# Side-chain substitutions in a minibinder against a HEPN domain protein

The target was a DZIP3-like HEPN domain-containing protein from *Mytilus*.

Target sequence: MYTGIYTGVSPKTHYARLGHASQHILPLFLQQVLLKFEKPEEVYINCSQNKCLSRRLKPGEWARLKNAVQHGYFDFDIPLIYTILRHLHELTLRPTRGWDHPIGPLINEIEIGDDLERCRRLRNEIINRGNTRVSDEELNRYYNEFKLIARRFERFCQKMKMNLSSSWNIYKHAVWTRLRKNKYLKDLEDLQRRGKEKEERILQLEDQLNGVNLY

Starting binder sequence: MTKYLVAAELFDKNDNIIGFEEMVVEAKSKGYEVAEKVKEEFKKKYGIDVDDDNYLFIPFVEELED

Co-folded model of the target and the binder:
């Protein structure tokens, strides 16, 4: 069966995959990072004791903080986790160029704070696109960055003991989250391998076309 | 139950202080339950739902020994 450039991997399908990764998968890695710094039982009151968070957090976000006692950080998204870490751990996690710098982190700036900035910027780029069509090249660039960020988060969290709640529900969510992250990384590698195979085939076809004496 | 000494400030959306309370609240732990007790006291005193157009800041929470 021919699965050419347009079958099964449309620009709109690419956009949906980036939306899923940025909104549902990448947050799983950030939830693990947040567990290293904030106990689920205390995050609500700790945020209440911060003036900026008290002013900025919306009612729905306070409800998520309250639910952390029972569910850990399962439903936390990138904006919420970034905002909590930025304000409660400002100096410890400070990105190389500082928080919310107009220019994103440079390729060699790979501290955890730099990756927090990357996650915020990437999620915003994907959600705020005016065009919901994503090329193979764009998809590959985003997936490479997601993979690198996720692996750096995993290495960071392996070096540090997690502040896991004693709650069975939170423990089960942490285990389930780990399984989902591992499956995502494997699926990403498989998708990139298939994309590389398609790219090589396109180059072969282009060489055949150009060899007909157009150049 | 544990007693907590709390200082809390209620602000409007323009950052003006519209309430201030020092109180002792009882809660199972130092968590969201402390903040909920504080919100209840502010609603009693000021008649304002903290979750609407204002926000609660709790600069001080300390466990009291019994």
């Amino acid at each position: 069966m021919y699965t050419g450039i347009y079958t099964g991997v449309s620009p709109k399908t690419h956009y949906a995959r980036l939306g899923h990764a940025s909104q549902h998968i990448l947050p799983l890695f950030l939830q693990q990072v947040l567990l290293k710094f904030e106990k689920p039982e205390e995050v609500y009151i700790n945020c209440s004791q911060n003036k900026c968070l008290s002013r900025r957090l919306k009612p729905g976000e306070w409800a998520r903080l309250k639910n952390a006692v029972q569910h850990g950080y399962f439903d936390f998204d990138i904006p919420l986790i970034y905002t909590i870490l930025r304000h409660l751990h400002e100096l410890t996690l400070r990105p190389t160029r500082g928080w919310d710098h107009p220019i994103g982190p440079l390729i060699n700036e790979i501290e955890i704070g730099d990756d927090l900035e990357r996650c915020r910027r990437l999620r915003n780029e994907i959600i705020n696109r005016g065009n919901t069509r994503v090329s193979d090249e764009e998809l590959n660039r985003y997936y490479n960055e997601f993979k690198l960020i996720a692996r750096r988060f995993e290495r960071f969290c392996q070096k540090m003991k997690m502040n896991l709640s004693s709650s069975w529900n939170i423990y089960k969510h942490a285990v389930w989250t780990r399984l989902r992250k591992n499956k995502y990384l494997k699926d990403l590698e498989d998708l990139q391998r298939r994309g590389k195979e398609k790219e090589e085939r396109i180059l072969q076809l282009e060489d055949q076309l150009n060899g007909v004496n157009l150049y | 139950m544990t007693k907590y000494l709390v200082a809390a400030e209620l602000f409007d959306k323009n950052d003006n202080i519209i309430g201030f309370e020092e109180m002792v609240v009882e809660a199972k732990s130092k968590g969201y339950e402390v903040a909920e007790k504080v919100k209840e006291e502010f609603k009693k005193k000021y008649g304002i739902d903290v979750d609407d157009d204002n926000y609660l800041f709790i600069p001080f929470v300390e466990e009291l020994e019994d």

All structures and effects described here were computed, and none was confirmed by experiment.

## Round 1: Lys30His, Phe57Gln and Pro59Thr

Together, these binder substitutions were predicted to destabilize the complex severely relative to the starting design, the first incumbent. Phe57, on the binder's third strand, had rested against target Gln49, Asn50, Lys51 and Ser54, whereas loop residues Lys30 and Pro59 only grazed the target. Losing the broad aromatic ring was a plausible cause, but the variant could not be placed reliably, leaving its contacts unknown.

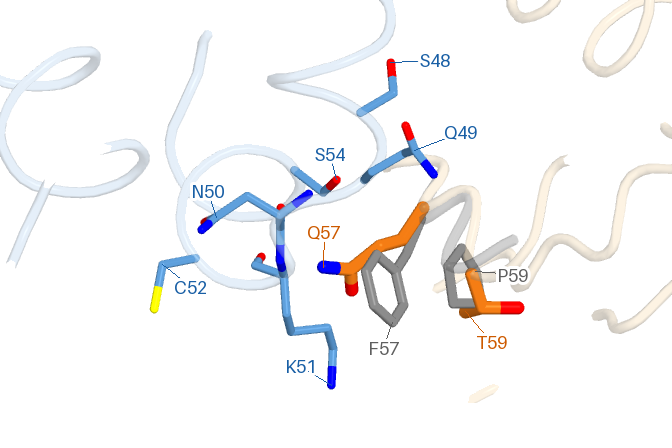
Phe57Gln and Pro59Thr overlaid on the incumbent's pose near target Gln49, Asn50, Lys51 and Ser54, with old side chains gray, new ones orange and target residues blue. These views use one predicted model apiece and draw its polar contacts as dashes; the description keeps to bonds found in a majority of the models.

## Round 2: Phe57Lys and Pro59Ile

A large destabilization was predicted for this pair, with no credible binding arrangement. Lysine replaced the binder's flat ring with a flexible, positive chain beside target Lys51, which might have repelled it. Removing proline may also have loosened the binder's loop.

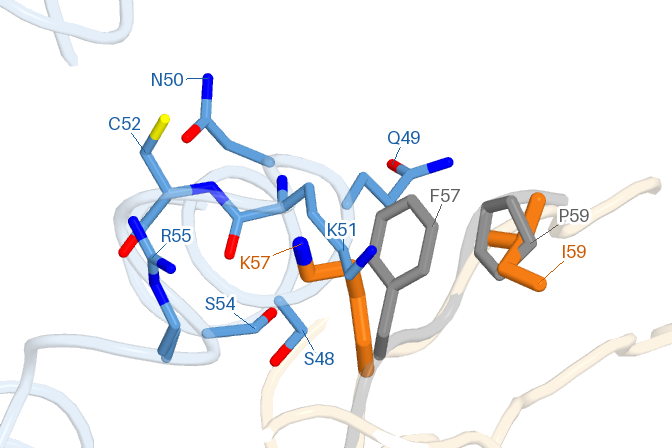
Phe57Lys and Pro59Ile on the incumbent's pose, with target Gln49, Asn50, Lys51 and Ser54.

## Round 3: Tyr32Asn and Phe57Leu

The complex was predicted to be far less stable with these substitutions, and its geometry became uncertain. Tyr32, in the binder's helix, had lain against target Tyr44, Lys66 and Val69, a surface that the small, polar asparagine would cover poorly. Leucine kept binder position 57 hydrophobic but lacked the ring's breadth. Either loss could have been responsible.

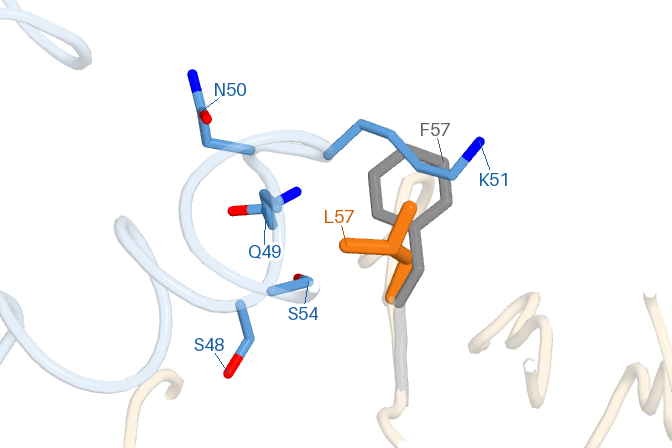
Phe57Leu superimposed on the incumbent's pose beside target Gln49, Asn50, Lys51 and Ser54.

## Round 4: Lys39Arg, Phe57Lys and Phe60Met

This combination was predicted to destabilize the complex greatly, and no dependable pose emerged. Lys39, in the binder's helix, had hydrogen-bonded to target Tyr44, while binder Phe60 only brushed target Gln49. Arginine preserved the charge at 39, so suspicion fell again on the loss of Phe57, though it was not isolated.

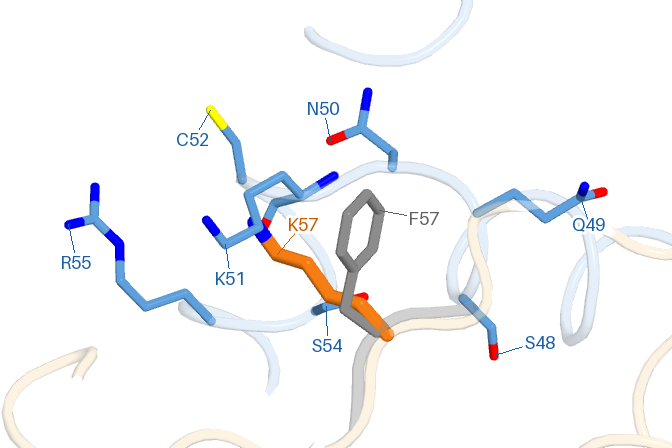
Phe57Lys on the incumbent's pose among target Gln49, Asn50, Lys51, Ser54 and Arg55.

## Round 5: Lys30Ala, Lys39Asp and Ile58Ala

These substitutions brought a steep predicted loss of stability and left the binder's placement unresolved. Binder loop residue Ile58 had touched target Ser48 and formed a backbone-to-backbone hydrogen bond with it. Alanine could retain such a bond but offered little packing surface. Aspartate at binder position 39 reversed the charge and was probably too short to reach target Tyr44.

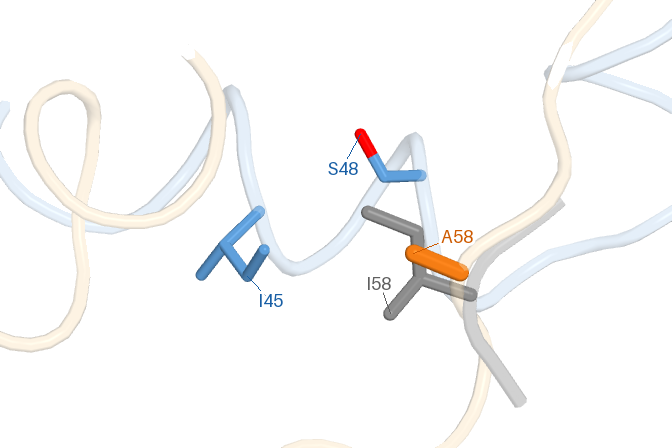
Ile58Ala overlaid on the incumbent's pose near target Ile45 and Ser48.

## Round 6: Asp15Glu, Tyr32Ile and Lys39Trp

Strong destabilization was predicted here, without a trustworthy pose. Binder loop residue Asp15 had formed a salt bridge with target Arg55, and glutamate kept the charge while lengthening the reach. The helix changes were more drastic: isoleucine removed the binder's ring from target Tyr44, Lys66 and Val69, and bulky tryptophan replaced the lysine bonded to target Tyr44.

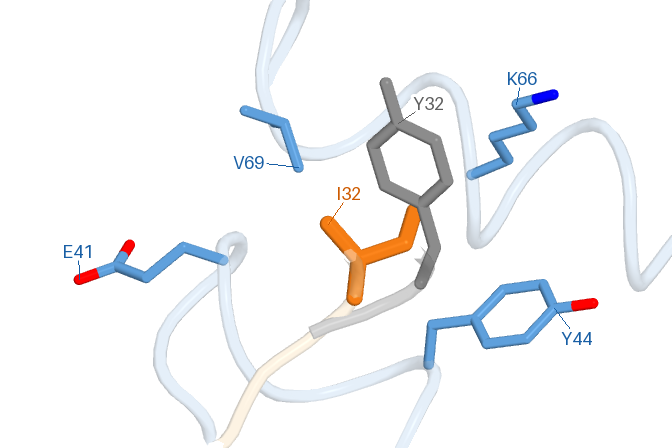
Tyr32Ile with target Glu41, Tyr44, Lys66 and Val69.

## Round 7: Lys30Arg and Glu33Ile

The pair was predicted to stabilize the complex and became the incumbent. Where binder Lys30 had only skimmed the surface, arginine lay against target Ile45 and hydrogen-bonded to target Asn46 and Gln49. Its guanidinium group can donate hydrogen bonds in several directions, which suits neighboring amides. Binder Pro59 also gained a backbone hydrogen bond to target Gln49. Helix position 33 made no lasting target contact before or after, so arginine was the likelier contributor.

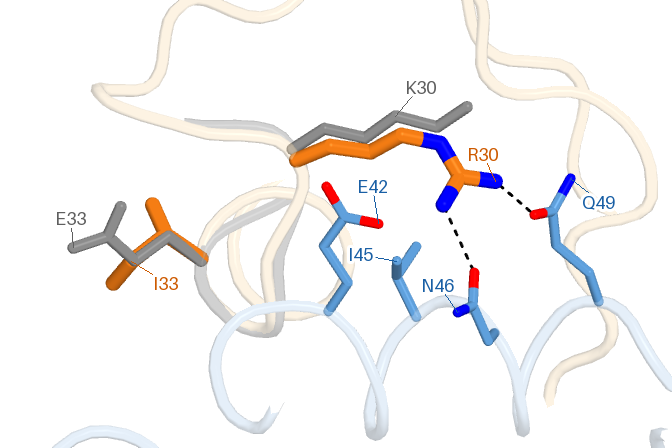
Lys30Arg and Glu33Ile with target Glu42, Ile45, Asn46 and Gln49.

## Round 8: Tyr32Phe, Glu36Leu and Ile58Leu

Relative to the new incumbent, these substitutions were predicted to destabilize the complex sharply. The variant had no reliable pose. Binder position 32 lost its hydroxyl, and position 58 changed its branching beside target Ser48. Binder Glu36, initially salt-bridged to target Lys66, by now only grazed target Tyr44, but leucine removed its charge altogether. Individually modest changes were thus poorly tolerated in combination.

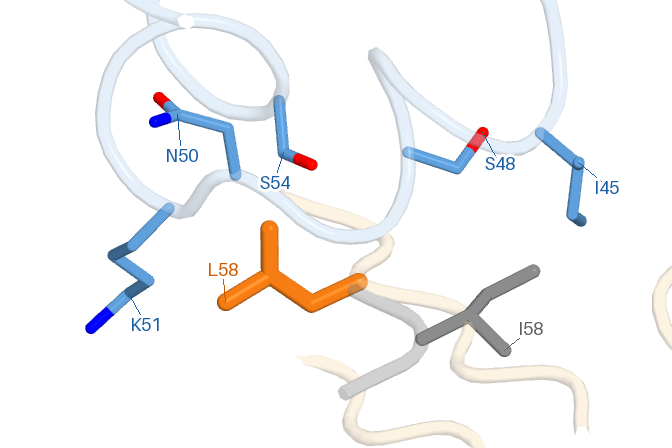
Ile58Leu laid onto the incumbent's pose near target Ile45, Ser48 and Asn50.

## Round 9: Thr2Lys, Ala7Ile and Glu9Gln

Predicted stability of the complex rose with these substitutions, and all were carried forward. They lay on the binder's first strand, and none touched the target consistently in either form, so contacts did not explain the gain. Isoleucine favors β-strands and might have supported the fold.

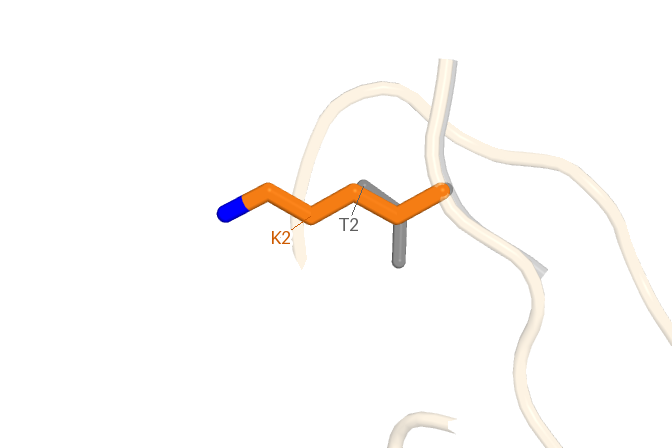
Thr2Lys, with no target residue close enough to be drawn.

## Round 10: Ser29His, Tyr55Trp and Phe57Thr

This set was predicted to destabilize the complex, and the incumbent stayed. On the binder's third strand, Trp55 kept tyrosine's contacts with target Lys51, Ser54 and Arg55. Thr57 traded the ring's packing for hydrogen bonds to target Ser54 and the backbone of target Ser48. Binder loop residue His29 newly met target Glu41, and binder Glu36 regained its salt bridge to target Lys66. The added interactions apparently failed to compensate, perhaps for the missing phenyl ring.

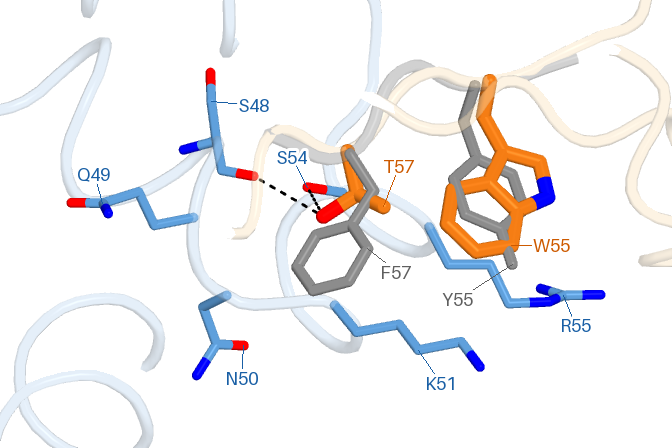
Phe57Thr and Tyr55Trp with target Ser48, Lys51, Ser54 and Arg55.

## Round 11: Tyr32Phe, Tyr55Leu and Val61Thr

A major drop in stability was predicted, and the binder could not be positioned with confidence. Leucine removed the binder's aromatic face from target Lys51, Ser54 and Arg55, where a ring can lie along the long basic side chains. Threonine put a hydroxyl where binder Val61, on the fourth strand, had met hydrophobic target Ile45. Tyr32Phe recurred from round 8, again without being isolated.

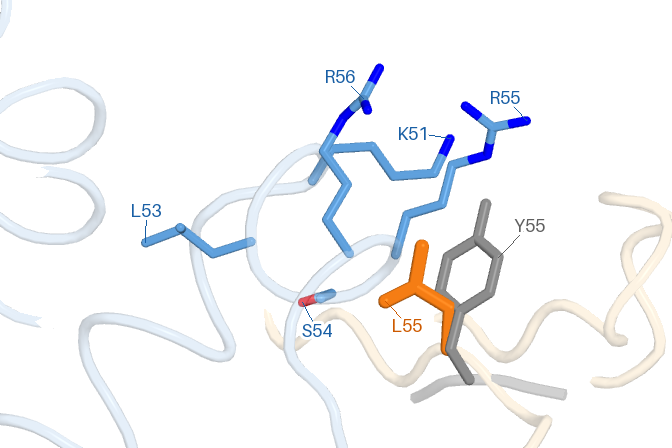
Tyr55Leu on the incumbent's pose beside target Lys51, Ser54 and Arg55.

## Round 12: Ala35Gln, Lys39Gly and Pro59Val

These changes were predicted to destabilize the complex heavily, leaving no convincing pose. Binder Ala35 had fitted against target Tyr44, where glutamine might have been too large. Glycine removed the binder side chain bonded to that same tyrosine and could have weakened the helix. Valine may have altered the binder loop whose backbone bonded to target Gln49.

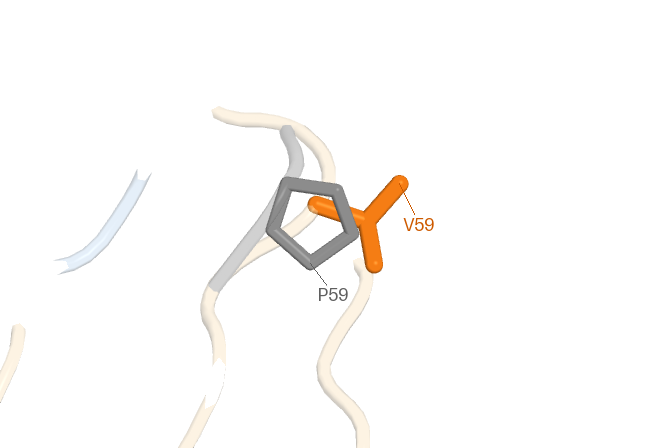
Pro59Val overlaid on the incumbent's pose, with no target residue near enough to show.

## Round 13: Arg30Asn and Ala35Ile

The predicted effect was a large destabilization. In the incumbent, binder Arg30 had formed a salt bridge with target Glu42 as well as hydrogen bonds to target Asn46 and Gln49. The shorter asparagine kept only the packing against target Ile45, and binder Pro59 lost its backbone bond to target Gln49.

Binder Ile35 touched target Ile45 as well as Tyr44, while binder Asp52 and Ile58 newly met target Pro59 and Gln49, respectively. This extra packing seemed a poor exchange for the polar network.

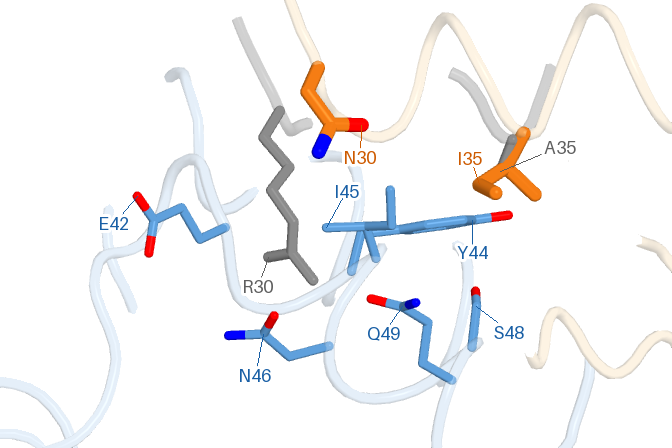
Arg30Asn and Ala35Ile with target Glu42, Tyr44, Ile45, Asn46 and Gln49.

## Round 14: Ile7Gln, Arg30Ile and Asp51Ser

The complex was predicted to lose much of its stability, and no well-defined pose remained. Binder Ile7 and loop residue Asp51 had made no persistent target contacts. Isoleucine at binder position 30 could not reproduce arginine's bonds to target Glu42, Asn46 and Gln49, the most direct explanation, although effects on the fold remained possible.

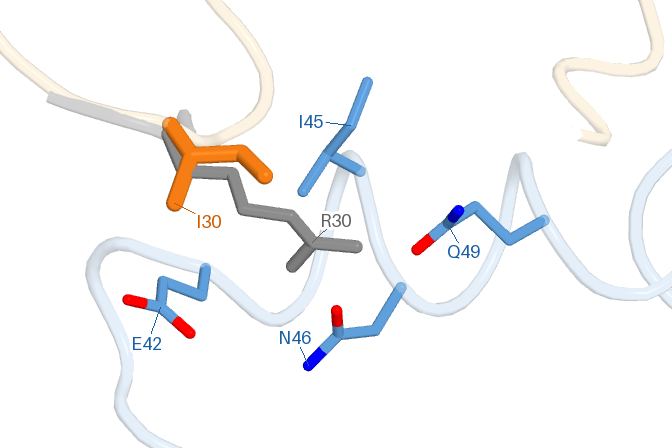
Arg30Ile superimposed on the incumbent's pose near target Glu42, Ile45, Asn46 and Gln49.

## Round 15: Phe20Lys, Ser29Asn and Glu36Asp

These substitutions were predicted to stabilize the complex and gave a new incumbent. Binder Glu36 had only brushed target Tyr44, whereas the shorter aspartate formed a salt bridge with target Lys66. Binder Asn29 lightly touched target Glu41, and position 20, on the second strand, still had no regular target contact. The salt bridge was a plausible contributor, though glutamate had formed it in some other designs.

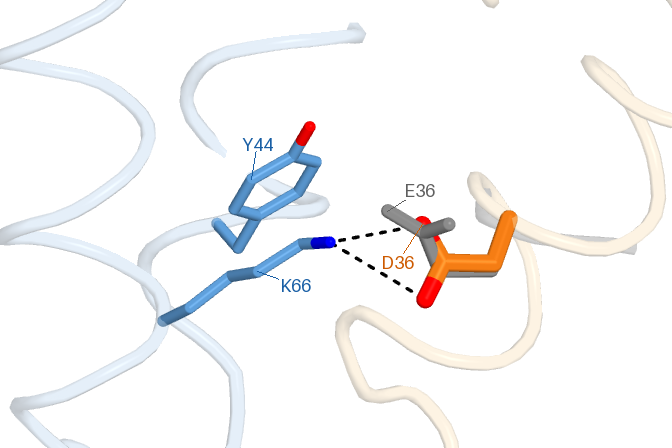
Glu36Asp with target Tyr44 and Lys66.

## Round 16: Asp15Trp, Arg30Leu and Phe57Lys

Severe destabilization was predicted for this trio, and its pose was indeterminate. Tryptophan removed the binder's charge opposite target Arg55, leucine could not hydrogen-bond to target Asn46 or Gln49, and lysine again replaced the ring beside target Lys51. Any of these losses might have sufficed.

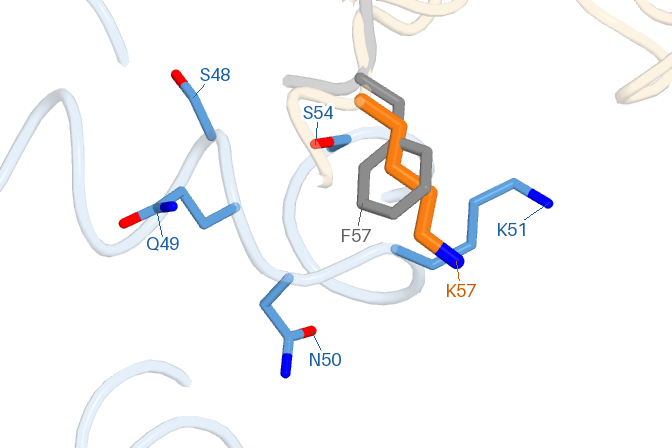
Phe57Lys on the incumbent's pose with target Gln49, Asn50, Lys51 and Ser54.

## What the predictions favored

The best design was the incumbent from round 15, which also carried the substitutions from rounds 7 and 9. It had a confidently modelled interface and was predicted to form a far more stable complex than the starting design.

Final binder sequence: MKKYLVIAQLFDKNDNIIGKEEMVVEAKNRGYIVADKVKEEFKKKYGIDVDDDNYLFIPFVEELED

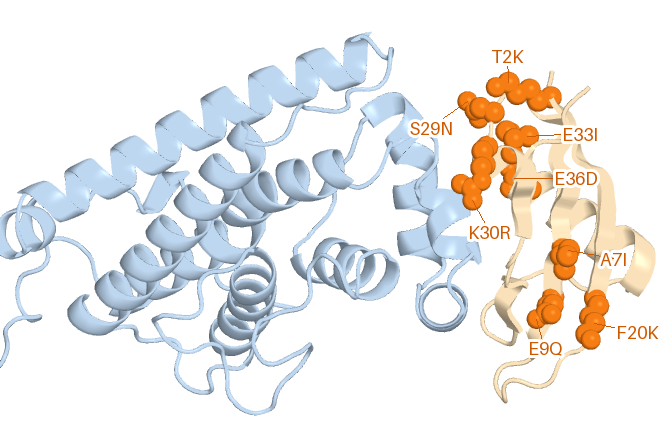
The final complex, with the target pale blue, the binder pale orange and side chains that differ from the start as orange spheres.

The predictions favored aromatic binder residues over the target's exposed side chains: Tyr32 against Tyr44, Lys66 and Val69, Tyr55 against Lys51, Ser54 and Arg55, and Phe57 across Gln49 to Lys51 and Ser54. Binder Phe11 also covered target Lys51. Compact hydrophobic residues filled in, with binder Ala35 at target Tyr44 and binder Val34 and Val61 at target Ile45.

Polar anchors surrounded this packing. Binder position 30 did best as a long, positive hydrogen-bond donor, arginine, reaching target Asn46 and Gln49. Binder Asp15 and Asp36 paired with target Arg55 and Lys66, and binder Lys39 bonded to target Tyr44. The backbones of binder Leu56, Ile58 and Pro59 bonded to target Ser54, Ser48 and Gln49, respectively.

The predictions argued against replacing binder Phe57, Tyr32 or Lys39, disturbing Ile58 or Pro59, or putting a short or nonpolar residue at position 30. Every variant with such a change fared worse, but because substitutions always came in groups, each individual preference remained an inference.